Side-chain replacements in a nanobody against a bacterial thioredoxin-domain protein

The target is a bacterial thioredoxin domain-containing protein, and the sequence used here may be one domain of it. The site combines helices and loops around its thioredoxin-like pair of cysteines.

Target sequence: MRTPTALSLLLLGLSPLTWACKSEPPPAYVRLQGTAPTVADAPPSRALLIVFWASWCPPCRQETPQLVALAQAPPEDLQVVVFSHDETPQAVESFFKGPPPAPLHLRLDVDKRAGDAFGVDQLPVSVLLVDGRQVARFSGPREWDAGAMRRLLERLIREPPPSAPRPLD

Starting nanobody: EVQLVESGGGLVQAGESLRLSCAASGSVSYISYAGWYRQPPGKQREGVAAINNDGPPYYAESVKGRFAISKANAKNTVYLQMNSLRPEDTAVYYCKVYESMRMYWGQGTQVTVSS

The two are predicted to dock like this:
Amino acid sequence: MRTPTALSLLLLGLSPLTWACKSEPPPAYVRLQGTAPTVADAPPSRALLIVFWASWCPPCRQETPQLVALAQAPPEDLQVVVFSHDETPQAVESFFKGPPPAPLHLRLDVDKRAGDAFGVDQLPVSVLLVDGRQVARFSGPREWDAGAMRRLLERLIREPPPSAPRPLD
Amino acid sequence: EVQLVESGGGLVQAGESLRLSCAASGSVSYISYAGWYRQPPGKQREGVAAINNDGPPYYAESVKGRFAISKANAKNTVYLQMNSLRPEDTAVYYCKVYESMRMYWGQGTQVTVSS
Repeated sequence: MRTPTALSLLLLGLSPLTWACKSEPPPAYVRLQGTAPTVADAPPSRALLIVFWASWCPPCRQETPQLVALAQAPPEDLQVVVFSHDETPQAVESFFKGPPPAPLHLRLDVDKRAGDAFGVDQLPVSVLLVDGRQVARFSGPREWDAGAMRRLLERLIREPPPSAPRPLD
Repeated sequence: EVQLVESGGGLVQAGESLRLSCAASGSVSYISYAGWYRQPPGKQREGVAAINNDGPPYYAESVKGRFAISKANAKNTVYLQMNSLRPEDTAVYYCKVYESMRMYWGQGTQVTVSS
């Protein structure tokens, strides 16, 4: 019997390090560990809109009603995930006058690890992931529930533009 | 663009006090958030205190009652008063400011508390 070691050697033995270096796994934000909730706790979805936000951030507050409206009735296969840069859950709850709306899947980014992984130096910033790839980045507040924005998101999810792989830590 | 400069760090004995300052300069318009973070030796950066325009200051549990954050708007300066210092407060202290949609960090100032 010929050994199938050639396949394992070709793919795993000689090139497993080079394969891993060329095509990074899904962004670390999907598997972030620690005291903050991870993206892996969100419902399964082909597309994720990851929003970096804070209750004390005036332009974040400005976009919040439309973001909630989008999250409550999203385009097919889209989930919204909010990483809050607030210091406590109580600050978020004070802003919403109760728990944050469940469709936001909100979690604290207490050590700012998700923000660092996405290179976030502004708020709000939103990143659209489709099939584990960053396909769009939105700096500043958006009219998330406006017809034009919904059509843009639907197009990006349906026909994501090609892009070079990016290492995400 | 905004630049942040921390000052006021140094070496002190346990039980003593220090006051850190973070001065924002450049095109400063409106600071809606300011905070202090610290990185102890060999550990990850952690939040210490924060102030915004909407409510009372936030403090980490380990510093409540000993530290006080304040802001002097006319000087675009954020302060951290650190009283009853302990050896475990030894860290590089960083200020963070949110201004005009951007977050800025200072370069850090060393605080060393000897027993």

Residues are numbered sequentially along each chain, without an antibody numbering scheme. Every structure described here, and every effect of a replacement, is a computational estimate rather than a measurement.

On the target, W56, C57, P59 and L123 offer nonpolar surface, while E87, K112, D116 and D121 supply charges. The nanobody meets them with its three binding loops, CDR1 to CDR3, and part of its framework. Each candidate makes one replacement in the template, meaning the best design so far.

The D54→Y variant of the binder is predicted to lose much of its affinity. In the template, D54 of CDR2 forms a salt bridge with target R61. Tyrosine removes the charge and adds a bulky ring, either of which could be responsible, and the candidate cannot be placed reliably on the target. D54 stays.

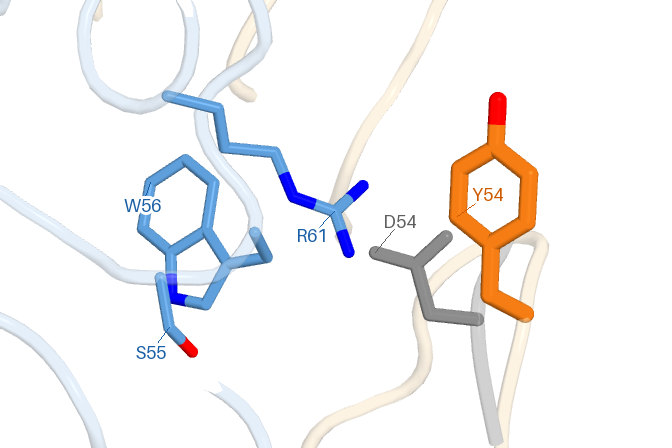
Binder D54→Y near target S55, W56 and R61, with the old side chain gray, the new one orange and target residues blue. In every panel, a dashed line is a polar contact in that particular model; a bond that most other predictions lack is treated as absent in the text.

In this binder, Y58→W boosts predicted binding. The CDR2 tyrosine lies against target E87 and T88, whereas tryptophan lies against E87 alone. The broader ring may cover that loop more favorably, but the contacts do not explain the gain. The candidate becomes the template.

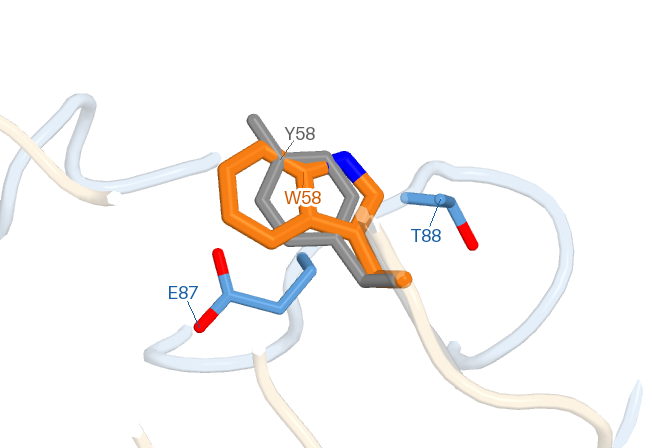
Binder Y58→W beside target E87 and T88.

Relative to the template, M103→Y strengthens the modelled association with the target. This CDR3 methionine touches target D121 and L123, and its backbone hydrogen-bonds to that of D121. Tyrosine keeps these contacts, reaches target W56, H85 and K112, and hydrogen-bonds to H85. A rigid ring with a polar tip seems well suited to these partly aromatic, partly charged surroundings. Elsewhere, binder S32 gains contact with target W56, and binder D54 loses its salt bridge to R61, so that bridge appears dispensable here. Y103 is carried forward with W58.

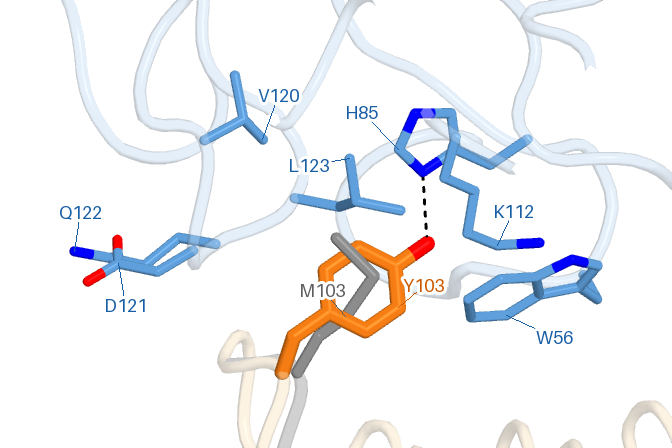
Binder M103→Y among target W56, H85, K112, D121 and L123.

Predicted affinity for the Y98→H variant goes down sharply. Y98, in CDR3, rests against target W56, C57 and L123 and hydrogen-bonds to the L123 backbone. With histidine, no dependable bound arrangement emerges. Its smaller, more polar ring probably cannot both cover this patch and reach the backbone.

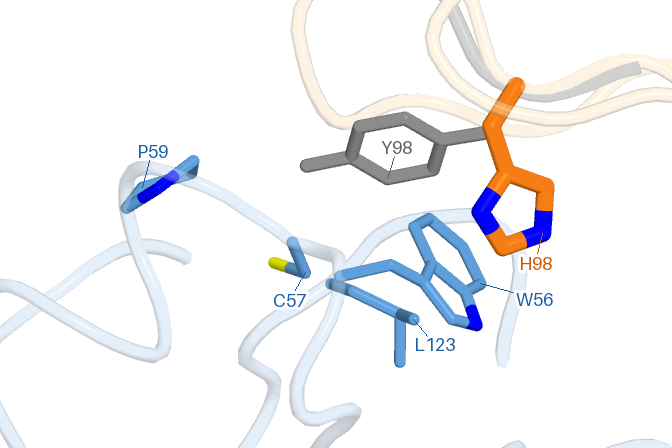
Binder Y98→H near target W56, C57, P59 and L123.

The computed verdict on R102→Q is a greatly impaired binder. The CDR3 arginine forms a salt bridge with target D121 and lies along Q122. Glutamine is polar but shorter and neutral, and the candidate's placement is uncertain, which suggests that pairing with the charge of D121 matters.

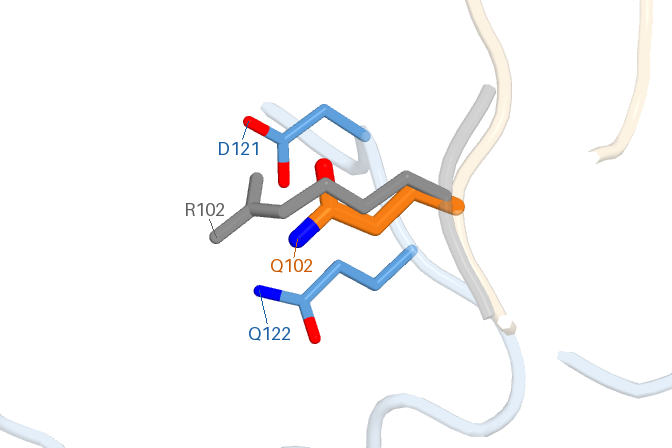
Binder R102→Q beside target D121 and Q122.

The Y103→W variant is expected to lose a great deal of affinity. Tryptophan remains aromatic, but it is wider and lacks the hydroxyl that tyrosine can offer target H85. No trustworthy complex results, so crowding and a lost hydrogen bond are only likely explanations.

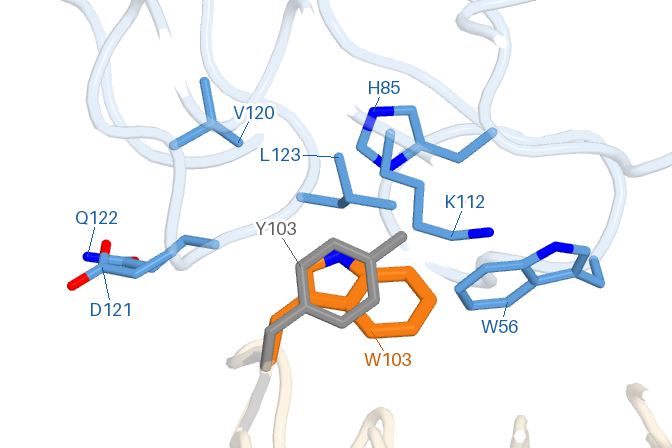
Binder Y103→W among target W56, H85, K112 and L123.

In this binder, Y103→G severely reduces predicted binding. Glycine could in principle keep the backbone bond to target D121, but it has no side chain to set against W56, H85 and K112, and it probably loosens the loop. The candidate has no well-defined position on the target.

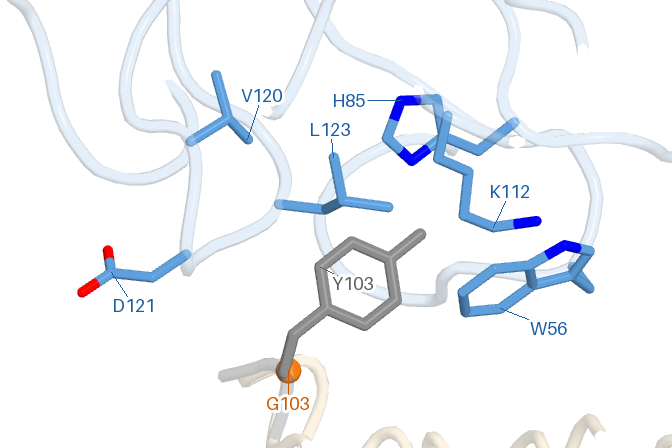
Binder Y103→G among target W56, H85, K112 and D121.

Relative to the template, Y103→Q greatly weakens the computed association. Glutamine can form hydrogen bonds, yet it gives no reliable complex. A flexible amide is apparently a poor substitute for the ring that touches target W56 and L123.

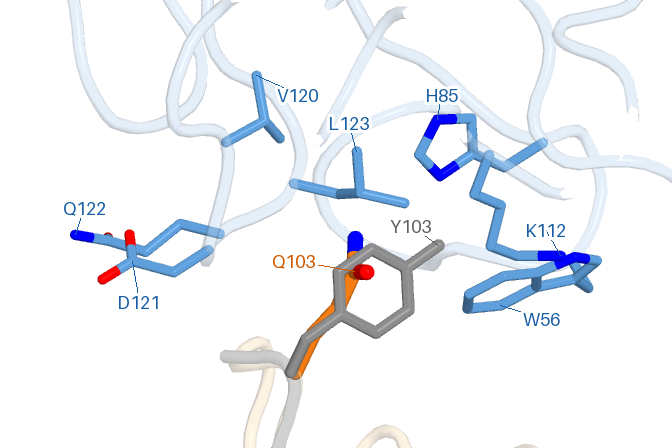
Binder Y103→Q among target W56, H85, D121 and L123.

Predicted affinity for the A50→E variant falls steeply. The small methyl group of A50, in CDR2, sits against target E87. Glutamate would bring both bulk and negative charge up to that acidic side chain, a plausible cause, although the new geometry is unresolved.

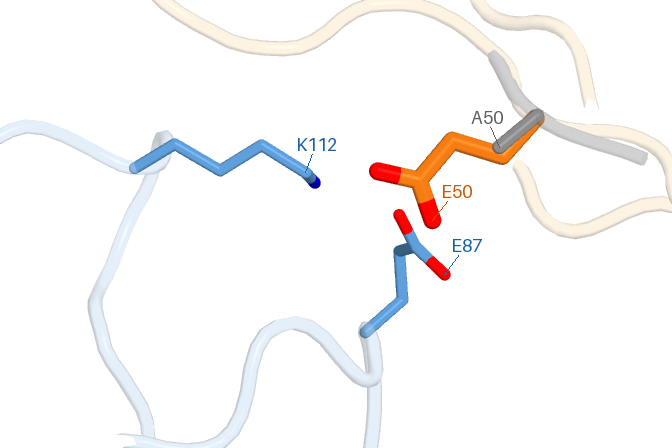
Binder A50→E near target E87 and K112.

For Y103→R, the prediction is a badly impaired binder. Arginine might seem a partner for target D121, but the tyrosine it replaces also touches the positively charged target K112. Repulsion and the loss of ring packing may both contribute, though the modelled complex is too uncertain to show this.

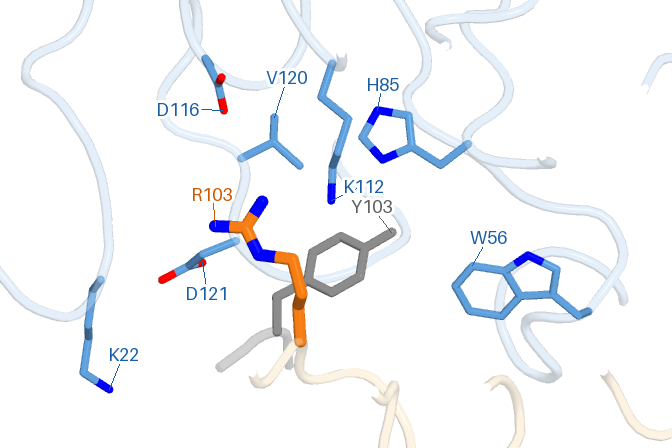
Binder Y103→R near target W56, H85, K112, D116 and D121.

The Y98→L variant loses much of its predicted affinity. Leucine is hydrophobic, as target W56 and L123 are, but its side chain is not flat and cannot hydrogen-bond to the L123 backbone. The lack of a convincing complex suggests that nonpolar character alone is insufficient.

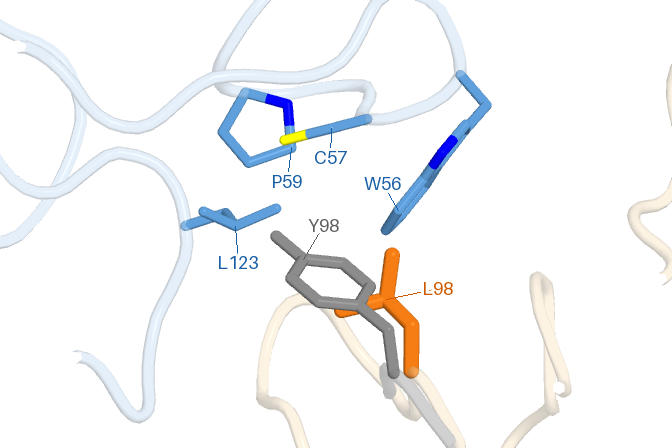
Binder Y98→L near target W56, C57, P59 and L123.

In this binder, A50→D strongly reduces modelled binding. Where alanine simply touches target E87, aspartate puts a second negative charge close to it. Binder D54 regains its salt bridge with target R61, while binder S32 loses contact with W56. Repulsion from E87 would account for both acidic replacements at position 50, and the template keeps alanine.

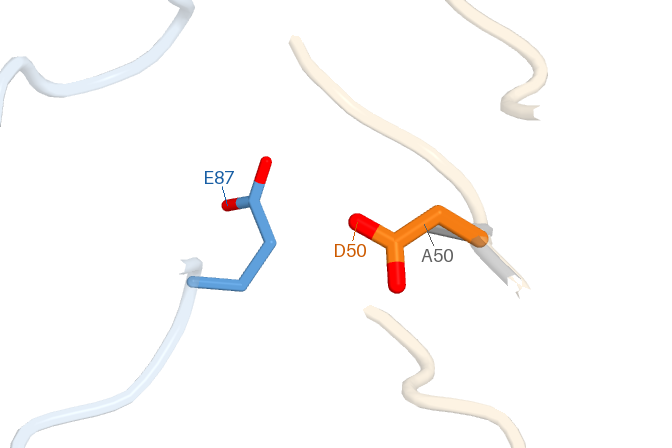
Binder A50→D beside target E87.

Relative to the template, Y33→P is predicted to weaken the association greatly. Y33, in CDR1, lies against target W56 and K112 and hydrogen-bonds to K112. Proline lacks that reach and may also distort the loop. No bound orientation can be assigned with confidence.

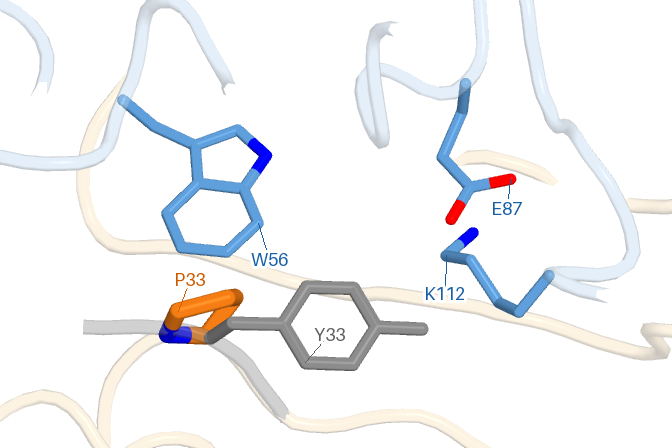
Binder Y33→P near target W56, E87 and K112.

Predicted affinity for the Y33→D variant drops far below the template's. Aspartate could in principle pair with target K112, but it offers W56 little surface and would lie near the acidic E87. Its placement is also uncertain, and the simplest reading of both replacements is that the tyrosine's contacts are missed.

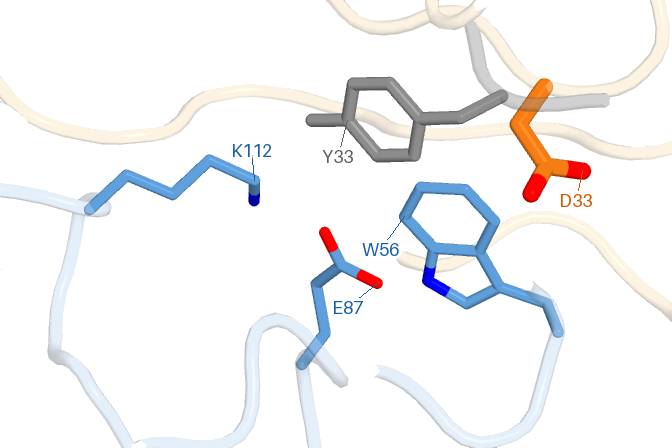
Binder Y33→D near target W56, E87 and K112.

The computed verdict on M101→S is an improved binder. This CDR3 methionine touches target P59 and makes a backbone-to-backbone hydrogen bond with L123. Serine gives up the P59 contact and keeps the bond, so the contacts alone do not explain the gain. A small polar side chain may be easier to accommodate than a long flexible one. S101 joins the template.

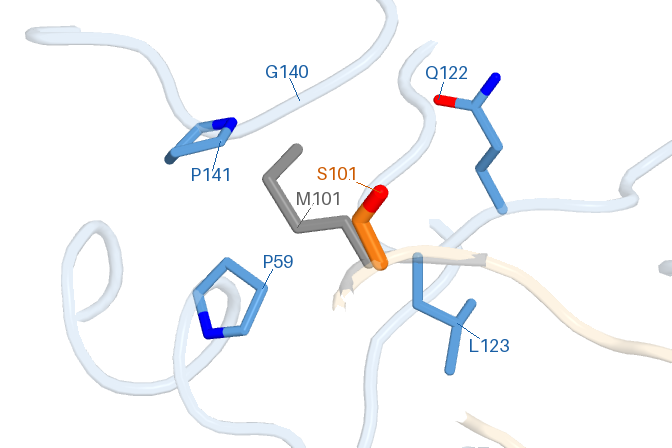
Binder M101→S near target P59, Q122 and L123.

The Y98→D variant suffers a large loss of predicted affinity. In the new template, Y98 still contacts target W56 and L123 and bonds to the L123 backbone. Aspartate would put a short, charged group against this nonpolar patch, and no reliable complex emerges. Like histidine and leucine, it probably cannot reproduce tyrosine's combination of surface and reach.

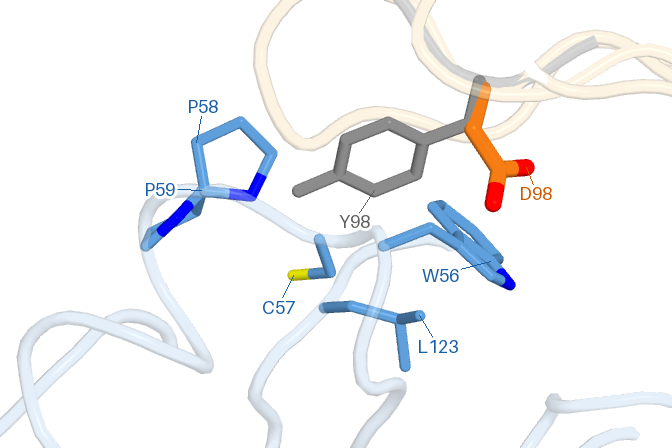
Binder Y98→D near target W56, C57, P58, P59 and L123.

In this binder, Y103→K sharply reduces expected binding. Lysine removes the ring that meets target W56 and H85 and would bring positive charge near K112. Its own contacts cannot be established, but loss of tyrosine's particular fit is an explanation common to every alternative tried here.

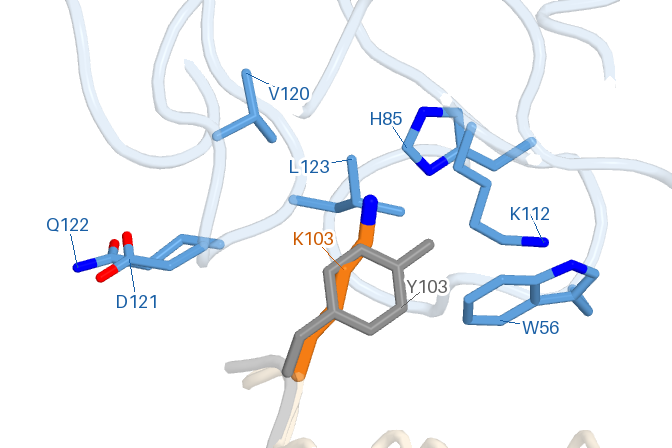
Binder Y103→K among target W56, H85, K112, D121 and L123.

The best design is Y58→W + M103→Y + M101→S. It is predicted to bind far better than the starting nanobody, and its interface is modelled with confidence.

Final sequence: EVQLVESGGGLVQAGESLRLSCAASGSVSYISYAGWYRQPPGKQREGVAAINNDGPPWYAESVKGRFAISKANAKNTVYLQMNSLRPEDTAVYYCKVYESSRYYWGQGTQVTVSS

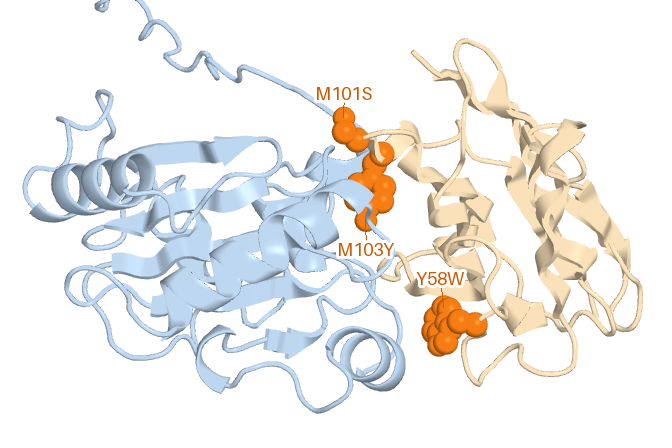
The whole final complex, with the target pale blue, the binder pale orange and the side chains of binder W58, S101 and Y103 as orange spheres.

Against this target, the predictions favor tyrosines at binder positions 33, 98 and 103. All three lie against target W56, and each adds a hydrogen bond, to K112, the L123 backbone and H85 respectively. CDR3 also pairs its backbone with target L123 and D121 through positions 101 and 103, with arginine favored at 102 to meet the charge of D121. Serine is preferred to methionine at binder position 101. Beside target E87, the favored binder residues are a small, neutral alanine at 50 and tryptophan at 58.

The framework contributes too, with binder Y37 bonding to target K112 and binder R45 pairing with E24 and D116, although neither position is varied. The predictions argue against acidic side chains at binder position 50, tyrosine in place of D54, glutamine in place of R102, and exchanging any of the three central tyrosines, even for the other aromatic rings tried at 98 and 103.